# Nanobody mutants against a bacterial integrase DNA-binding domain-containing protein

Target sequence: MPRTVAPLTDTEIRKSKKQRLFDGGGLMLERLPSGARIWRLRYIRPSGARNRISLGAYPEVSLANARKRRDEVRALLRKGLELRRSSSPAVDGSE

Starting nanobody, numbered sequentially like the target: QVQLVESGGGLVQPGRSLRLSCAASGYTYTDFIAAWYRQAPGKQRELVASIFDDGEADYADSVKGRFTISRDNGKNTVYLQMNSLKPEDTAVYYCNVVTIGYWGQGTQVTVSS

Computed backbone of the complex, before any changes:
Amino acid sequence: MPRTVAPLTDTEIRKSKKQRLFDGGGLMLERLPSGARIWRLRYIRPSGARNRISLGAYPEVSLANARKRRDEVRALLRKGLELRRSSSPAVDGSE
Amino acid sequence: QVQLVESGGGLVQPGRSLRLSCAASGYTYTDFIAAWYRQAPGKQRELVASIFDDGEADYADSVKGRFTISRDNGKNTVYLQMNSLKPEDTAVYYCNVVTIGYWGQGTQVTVSS
């Protein structure tokens, strides 16, 4: 039994009237009041800040391409977390 | 149609500086996420620096303190200021604007006496 958000399908995207559809990994498709459908990615900055950014409009940006962009952002986030952990020095002598 | 225009590479002596630019055209963005990568001969491509939509940046240990990534959202441009260049920085440098899913073709940086 799935324990995470079930991945979207192209059929679900074409047929759904829901305001928000979720693919997992912070990726969603949001329907704006204008009727436009925008890919959004929610993520947490290495600083801990919660952010949301647009990855482009459906259908110009396909589900596959939105997933690629999500995965690339998430890879950068992982690398940034690694760098910050290795860069956490205690520095004395500052005024 | 989206195009990334990279510039600023070249041959320089150790200790000198270069500024790489990566301009996106065909899109008008106020915020984006971008990164610079590099690939030296015989090595895997590695992340050099990244910058997020809120301006926060991360750096590889090998360039920390010497390189600065920045962006100008009004011009859809990402920069990499490279100071105190070393022979070990010799590589092809690639720009990636993640939020539009596009990569530059790369620009050669050679640091040699």

All structures and changes in binding described here were predicted by computation, and none was checked by experiment.

## D53E + V98I

The D53E + V98I mutant ranked lower than the starting design, which remained the incumbent. In the binder's CDR2, Glu53 kept the hydrogen bond to target Tyr43 and added one to Asn51, but left target Ile53. In CDR3, Ile98 still touched the target helix at Glu72 while trading Val73 for Leu76. Both larger side chains may have fitted less snugly.

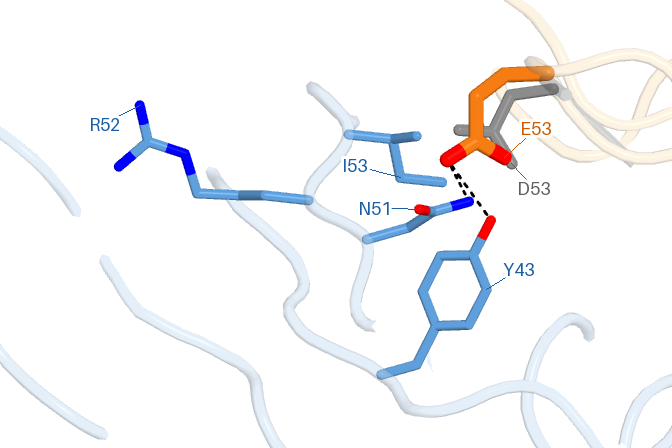
D53E beside target Tyr43, Asn51 and Ile53, with the old side chain gray, the new one orange and target residues blue. Only one of the repeated predictions is pictured each time, with dashes for its possible hydrogen bonds; a bond that most other predictions lack is treated as absent in the text.

## I33K + Y59W

I33K + Y59W came out far behind in the prediction, with no reliable binding mode. The binder's Ile33, in CDR1, had rested against target Tyr43, Ile53 and Val73, whereas Tyr59 only grazed target Leu83. Placing a charge in that hydrophobic patch was the likelier problem, although the mutations were not separated.

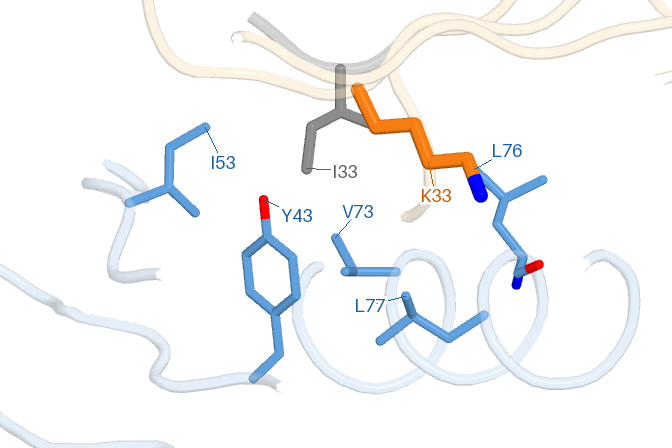
I33K overlaid on the earlier design's pose, near target Tyr43, Ile53 and Val73.

## D54G

D54G ranked about level with the incumbent, which was retained. The binder's Asp54 had only brushed target Arg45 and Asn51, so removing its side chain probably cost little. Nearby contacts rearranged, with binder Asp53 gaining a salt bridge to Arg45.

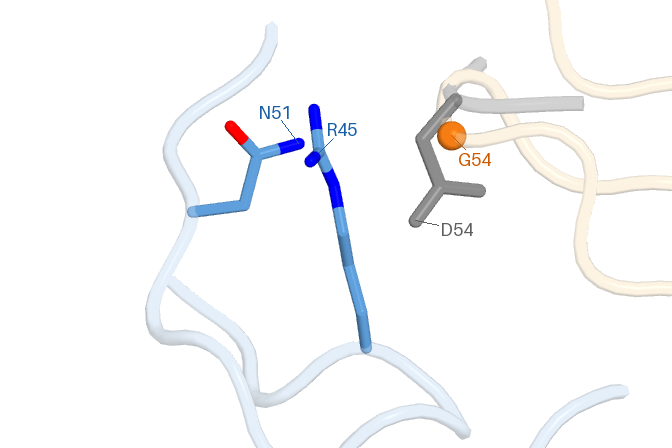
D54G beside target Arg45 and Asn51.

## D53Y + V98I

The calculation strongly disfavored D53Y + V98I and could not place it confidently. Since the milder loss with D53E + V98I involved the same CDR3 mutation, tyrosine appeared to be the added burden. Its ring may have fitted poorly where the binder's aspartate had met target Tyr43 and Ile53.

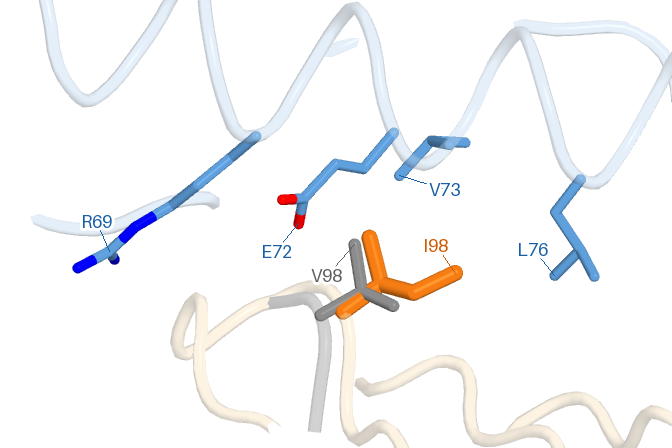
V98I near target Glu72, Val73 and Leu76.

## D58S

The D58S mutant ranked worse. The binder's Asp58, in CDR2, had lain against target Gly80 and formed a salt bridge with Arg84. Serine touched Leu83 instead and, being short and neutral, could not replace the charge pairing, a plausible reason for the decline.

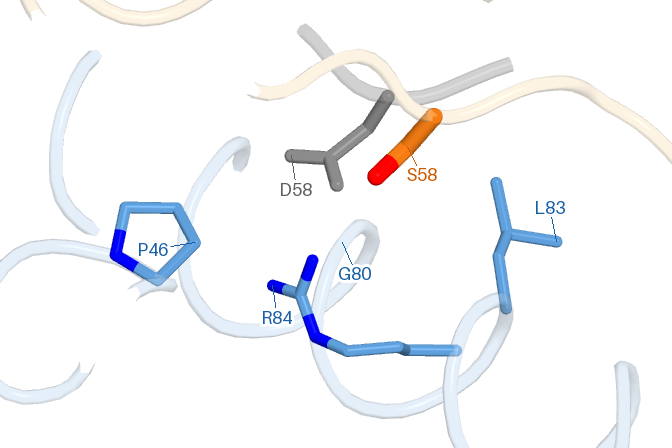
D58S with target Gly80, Leu83 and Arg84.

## T99W

T99W ranked far lower and yielded no trustworthy pose. The binder's Thr99 had sat against target Ile53, next to the CDR3 backbone's hydrogen bond with target Arg69. There was probably too little room for an indole ring.

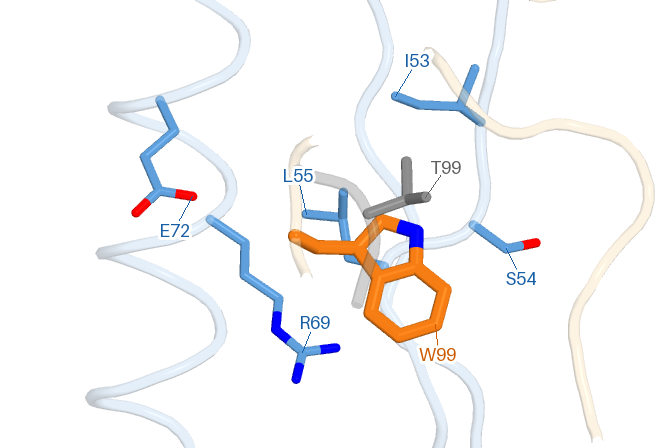
T99W near target Ile53, Leu55 and Arg69.

## F32L + Y59H

F32L + Y59H came out behind in the prediction. Binder position 32 had no stable target contact before or after, and position 59 still only skimmed target Leu83. Any effect was presumably indirect: among other shifts, binder Ile33 left target Ile53, and binder Glu56 lost its salt bridge to Arg45.

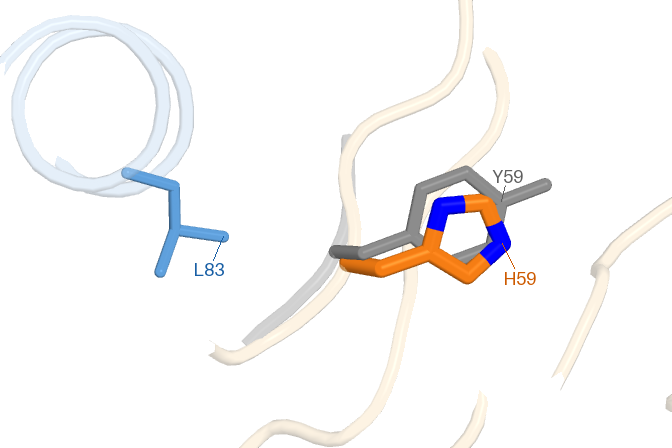
Y59H beside target Leu83.

## I33F

I33F ranked much worse, and its placement on the target was uncertain. Phenylalanine preserved hydrophobicity, so the result suggested that the patch formed by target Tyr43, Ile53 and Val73 also selected for shape, accommodating a branched aliphatic side chain better than a rigid ring.

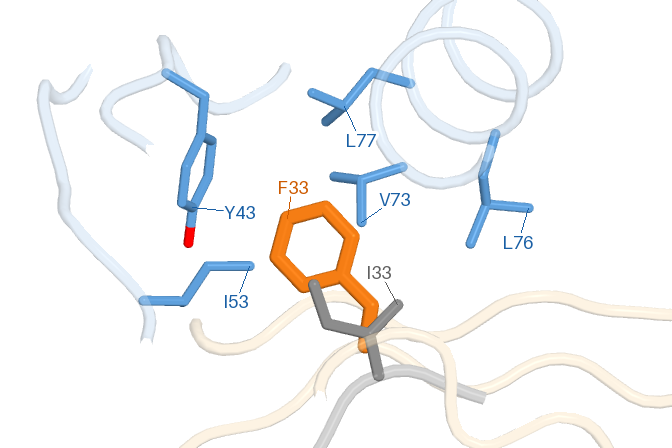
I33F among target Tyr43, Ile53 and Val73.

## D53E + D58Y

The calculation disfavored D53E + D58Y. The binder's Glu53 bonded to target Tyr43 and Asn51 and paired with Arg45, but Tyr58 lay against target Pro46 and gave up the salt bridge to Arg84. Binder Glu56 lost its pairing with Arg84 too, which may have outweighed the new polar contacts.

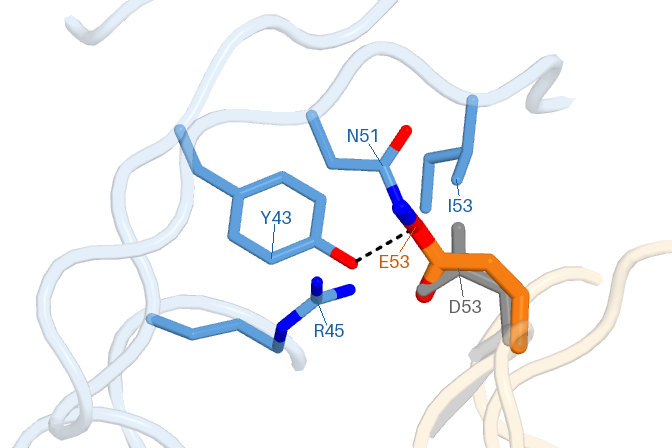
D53E with target Tyr43, Arg45, Asn51 and Ile53.

## T30S + F32Y

The T30S + F32Y mutant ranked lower. Neither CDR1 position touched the target consistently, before or after mutation. A hydrogen bond from binder Glu56 to target Ser47 disappeared, but the contacts offered no clear explanation.

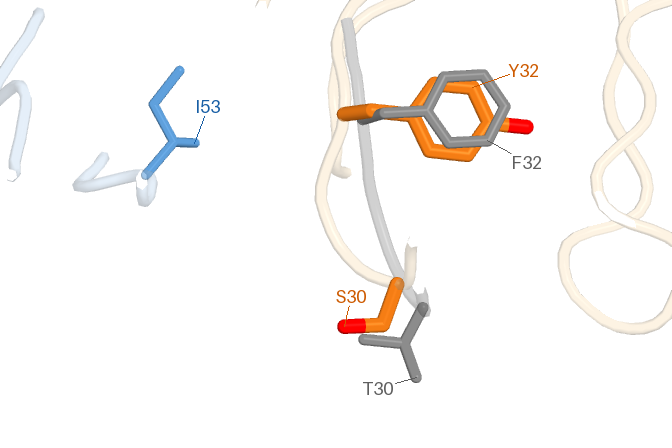
T30S + F32Y near target Ile53.

## F52W

F52W came out behind in the prediction. The binder's Phe52, in CDR2, had nestled among target Tyr43, Arg45, Leu76 and Leu77. Tryptophan exchanged Arg45 for Pro46 and kept the rest, suggesting that extra bulk brought no better fit between the target's strand and helix.

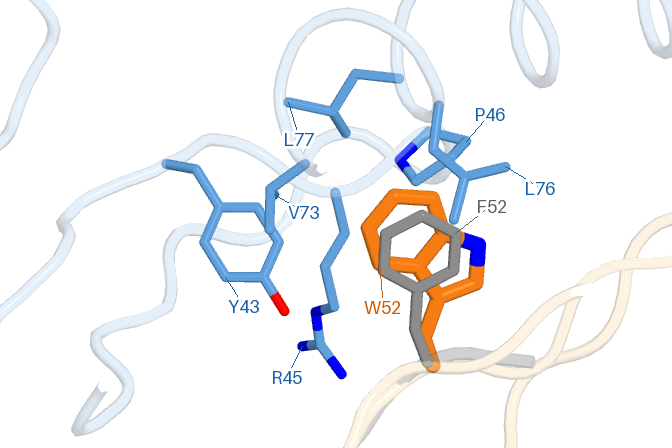
F52W among target Tyr43, Arg45, Pro46, Leu76 and Leu77.

## D58H + V98Y

D58H + V98Y was heavily disfavored by the calculation, which found no dependable pose. Histidine removed the binder carboxylate that had paired with target Arg84, while tyrosine put a large ring where valine had met target Glu72 and Val73. Either could have been responsible.

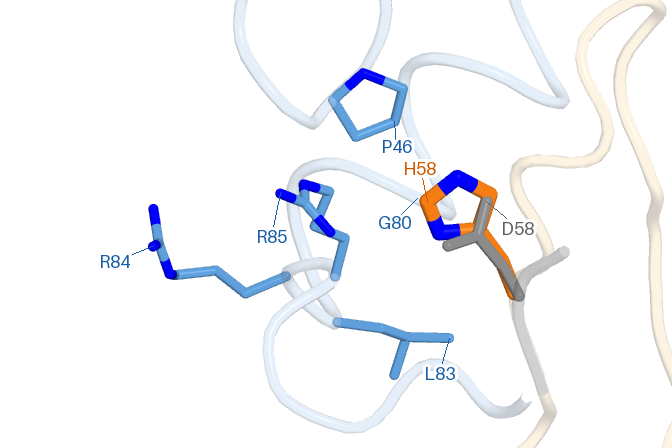
D58H near target Gly80, Leu83 and Arg84.

## D54Q

D54Q ranked essentially the same as the incumbent and was not carried forward. Glutamine lay more fully against target Arg45 than aspartate had, while binder Glu56 lost its salt bridge to Arg84. Together with the glycine mutant, this suggested that binder position 54 was tolerant in this pose.

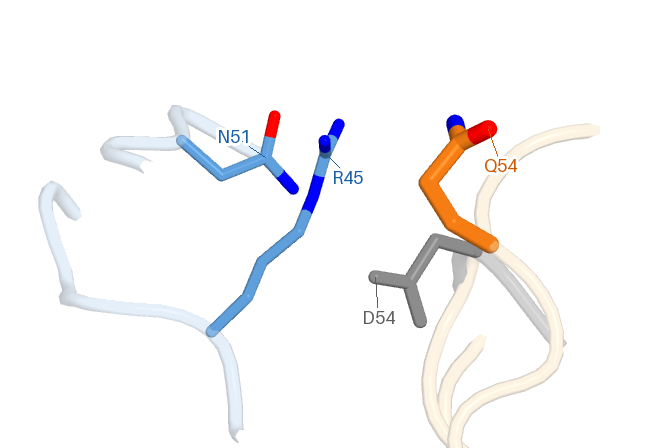
D54Q beside target Arg45 and Asn51.

## A35T + T99K

A35T + T99K ranked far worse. The binder's Thr35 touched target Leu76, as alanine had. Lys99 lost the contact with target Ile53, although its backbone hydrogen-bonded to Arg69. A positive charge near that arginine, or a polar group against Leu76, might have accounted for the drop.

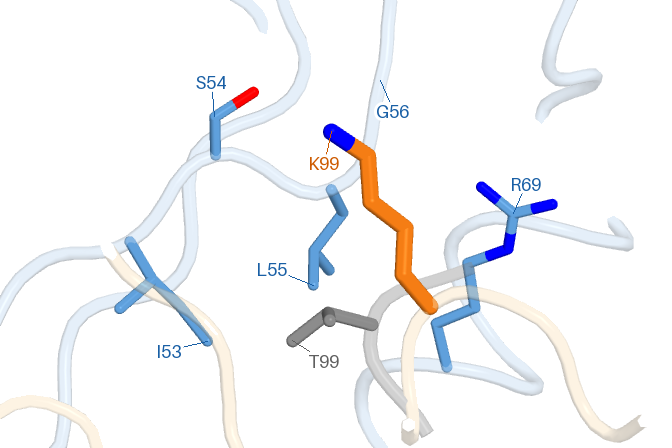
T99K near target Ile53, Leu55 and Arg69.

## T30D + D53E

The prediction put T30D + D53E behind the incumbent, still the starting design. Binder position 30 remained without a stable contact. Glu53 kept its contacts with target Tyr43 and Ile53 and added a hydrogen bond to Asn51, so the contacts did not explain the loss. Every mutant carrying D53E had ranked lower, though each also had another mutation.

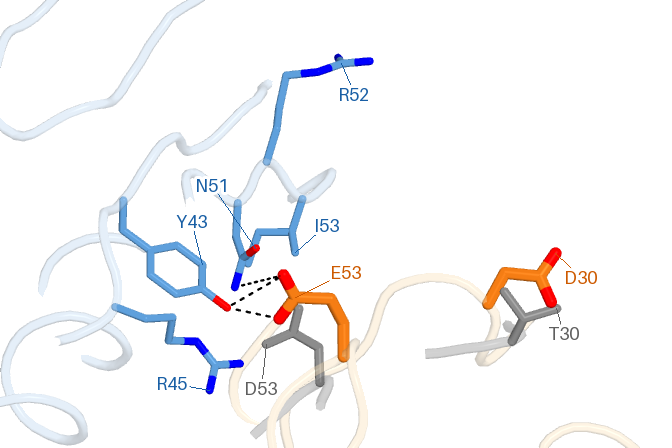
T30D + D53E with target Tyr43, Asn51 and Ile53.

## V98P

V98P ranked higher and became the incumbent. Proline sat against target Glu72 and Val73, just as valine had, so no new contact accounted for the gain. Its ring restricts backbone rotation and may have held the binder's CDR3 in a shape suited to the target helix.

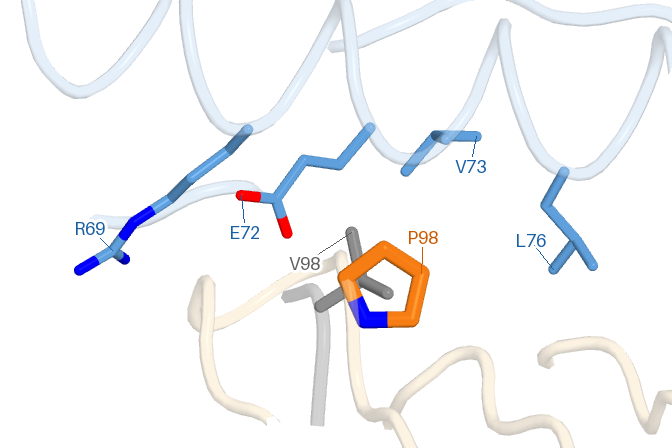
V98P against target Glu72 and Val73.

## F52L + D53L

Added to V98P, F52L + D53L came out ahead in the prediction and became the new incumbent. The binder's Leu52 kept target Leu77 but released Tyr43, Arg45 and Pro46. Leu53 gave up hydrogen bonds to target Tyr43 and Asn51 while staying against target Ile53, a natural hydrophobic partner.

Meanwhile, binder Tyr29 in CDR1 settled against target Ile38 and Gly56, forming a backbone-to-backbone hydrogen bond with the latter. The two leucines may have let the nanobody seat differently, bringing CDR1 onto the target strand.

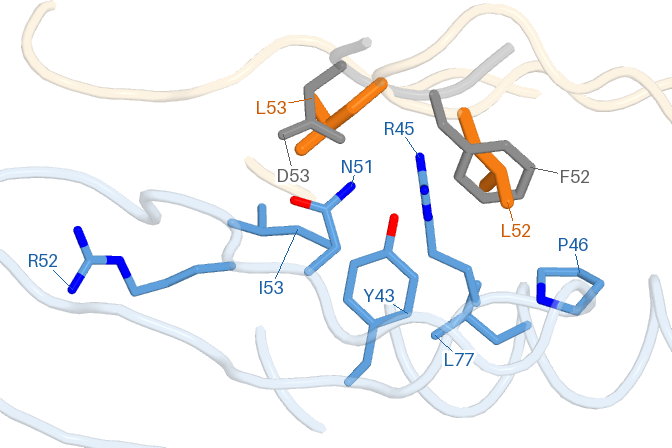
F52L + D53L with target Tyr43, Arg45, Asn51, Ile53 and Leu77.

## L52F

L52F, which restored the original phenylalanine, ranked far lower than the incumbent. The ring touched target Tyr43 and Leu76 as well as Leu77, but the pose shifted and binder Tyr29 lost its hold on target Ile38 and Gly56. This isolated Leu52 as important alongside Leu53 and Pro98, probably because its smaller size let CDR1 engage.

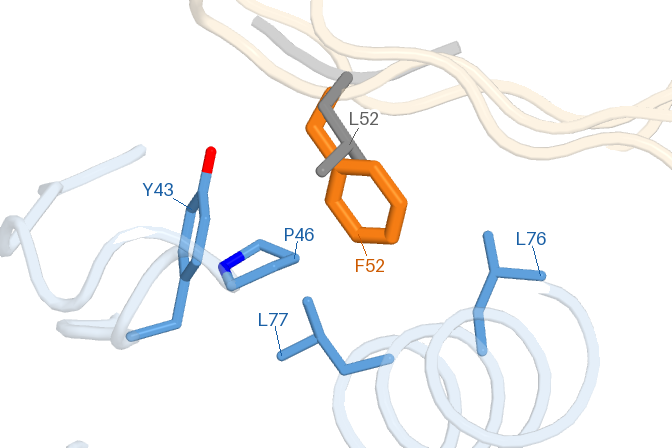
L52F with target Tyr43, Leu76 and Leu77.

## L52F + D58E

The calculation strongly disfavored L52F + D58E, leaving the incumbent in place. The pose moved again: binder Phe52 landed on target Ile53 and Val73, and Glu58 bonded to Arg45 and Asn51 in place of the aspartate's partner, Arg84. Binder Tyr29 again lost its contacts. Because L52F alone had caused a large drop, the role of D58E remained unclear.

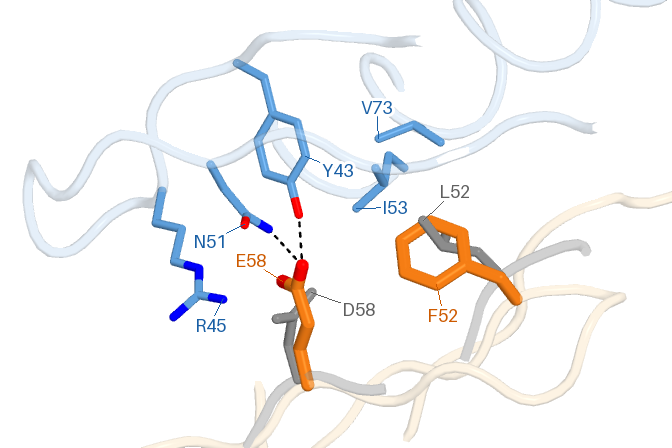
L52F + D58E near target Arg45, Asn51, Ile53 and Val73, with the old binder overlaid on the new pose.

## The resulting design

The best design carried F52L + D53L + V98P. It ranked far better than the start, with a moderately confident predicted interface.

Final sequence: QVQLVESGGGLVQPGRSLRLSCAASGYTYTDFIAAWYRQAPGKQRELVASILLDGEADYADSVKGRFTISRDNGKNTVYLQMNSLKPEDTAVYYCNVPTIGYWGQGTQVTVSS

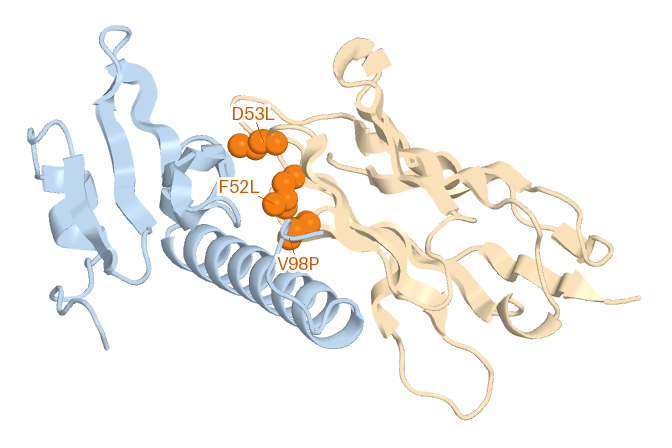
The final complex, with the target pale blue, the binder pale orange and the side chains that differ from the start as orange spheres.

## What this target wants from a binder

The predictions favored a compact hydrophobic core. Binder Leu52 met target Leu77, binder Ile33 and Leu53 met target Ile53, and Pro98 lay against target Glu72, Val73 and Leu76. Binder Ala35 and the framework's Leu47 also covered Leu76. Leu52 and Pro98 each had support from a single mutation, whereas Leu53 was introduced only alongside Leu52.

Around that core, the favored model relied on backbone hydrogen bonds. Binder Tyr29, Thr30 and Asp31 ran along the target strand from Ser54 to Gly56, while the backbone of Thr99 and Ile100 engaged target Arg69. The calculation preferred aspartate at binder position 58, opposite target Arg84. Binder Asp54 paired with Arg45 in the final model, although it had been replaceable earlier.

The predictions argued against aromatic bulk at binder positions 33, 52 and 99, and against serine in place of the acid at 58. Lysine at 33 or 99 and tyrosine at 53 or 98 also fared poorly, though only in double mutants. Overall, the calculation favored modest side chains that appeared to let CDR1 reach the target strand, even at the cost of some CDR2 hydrogen bonds.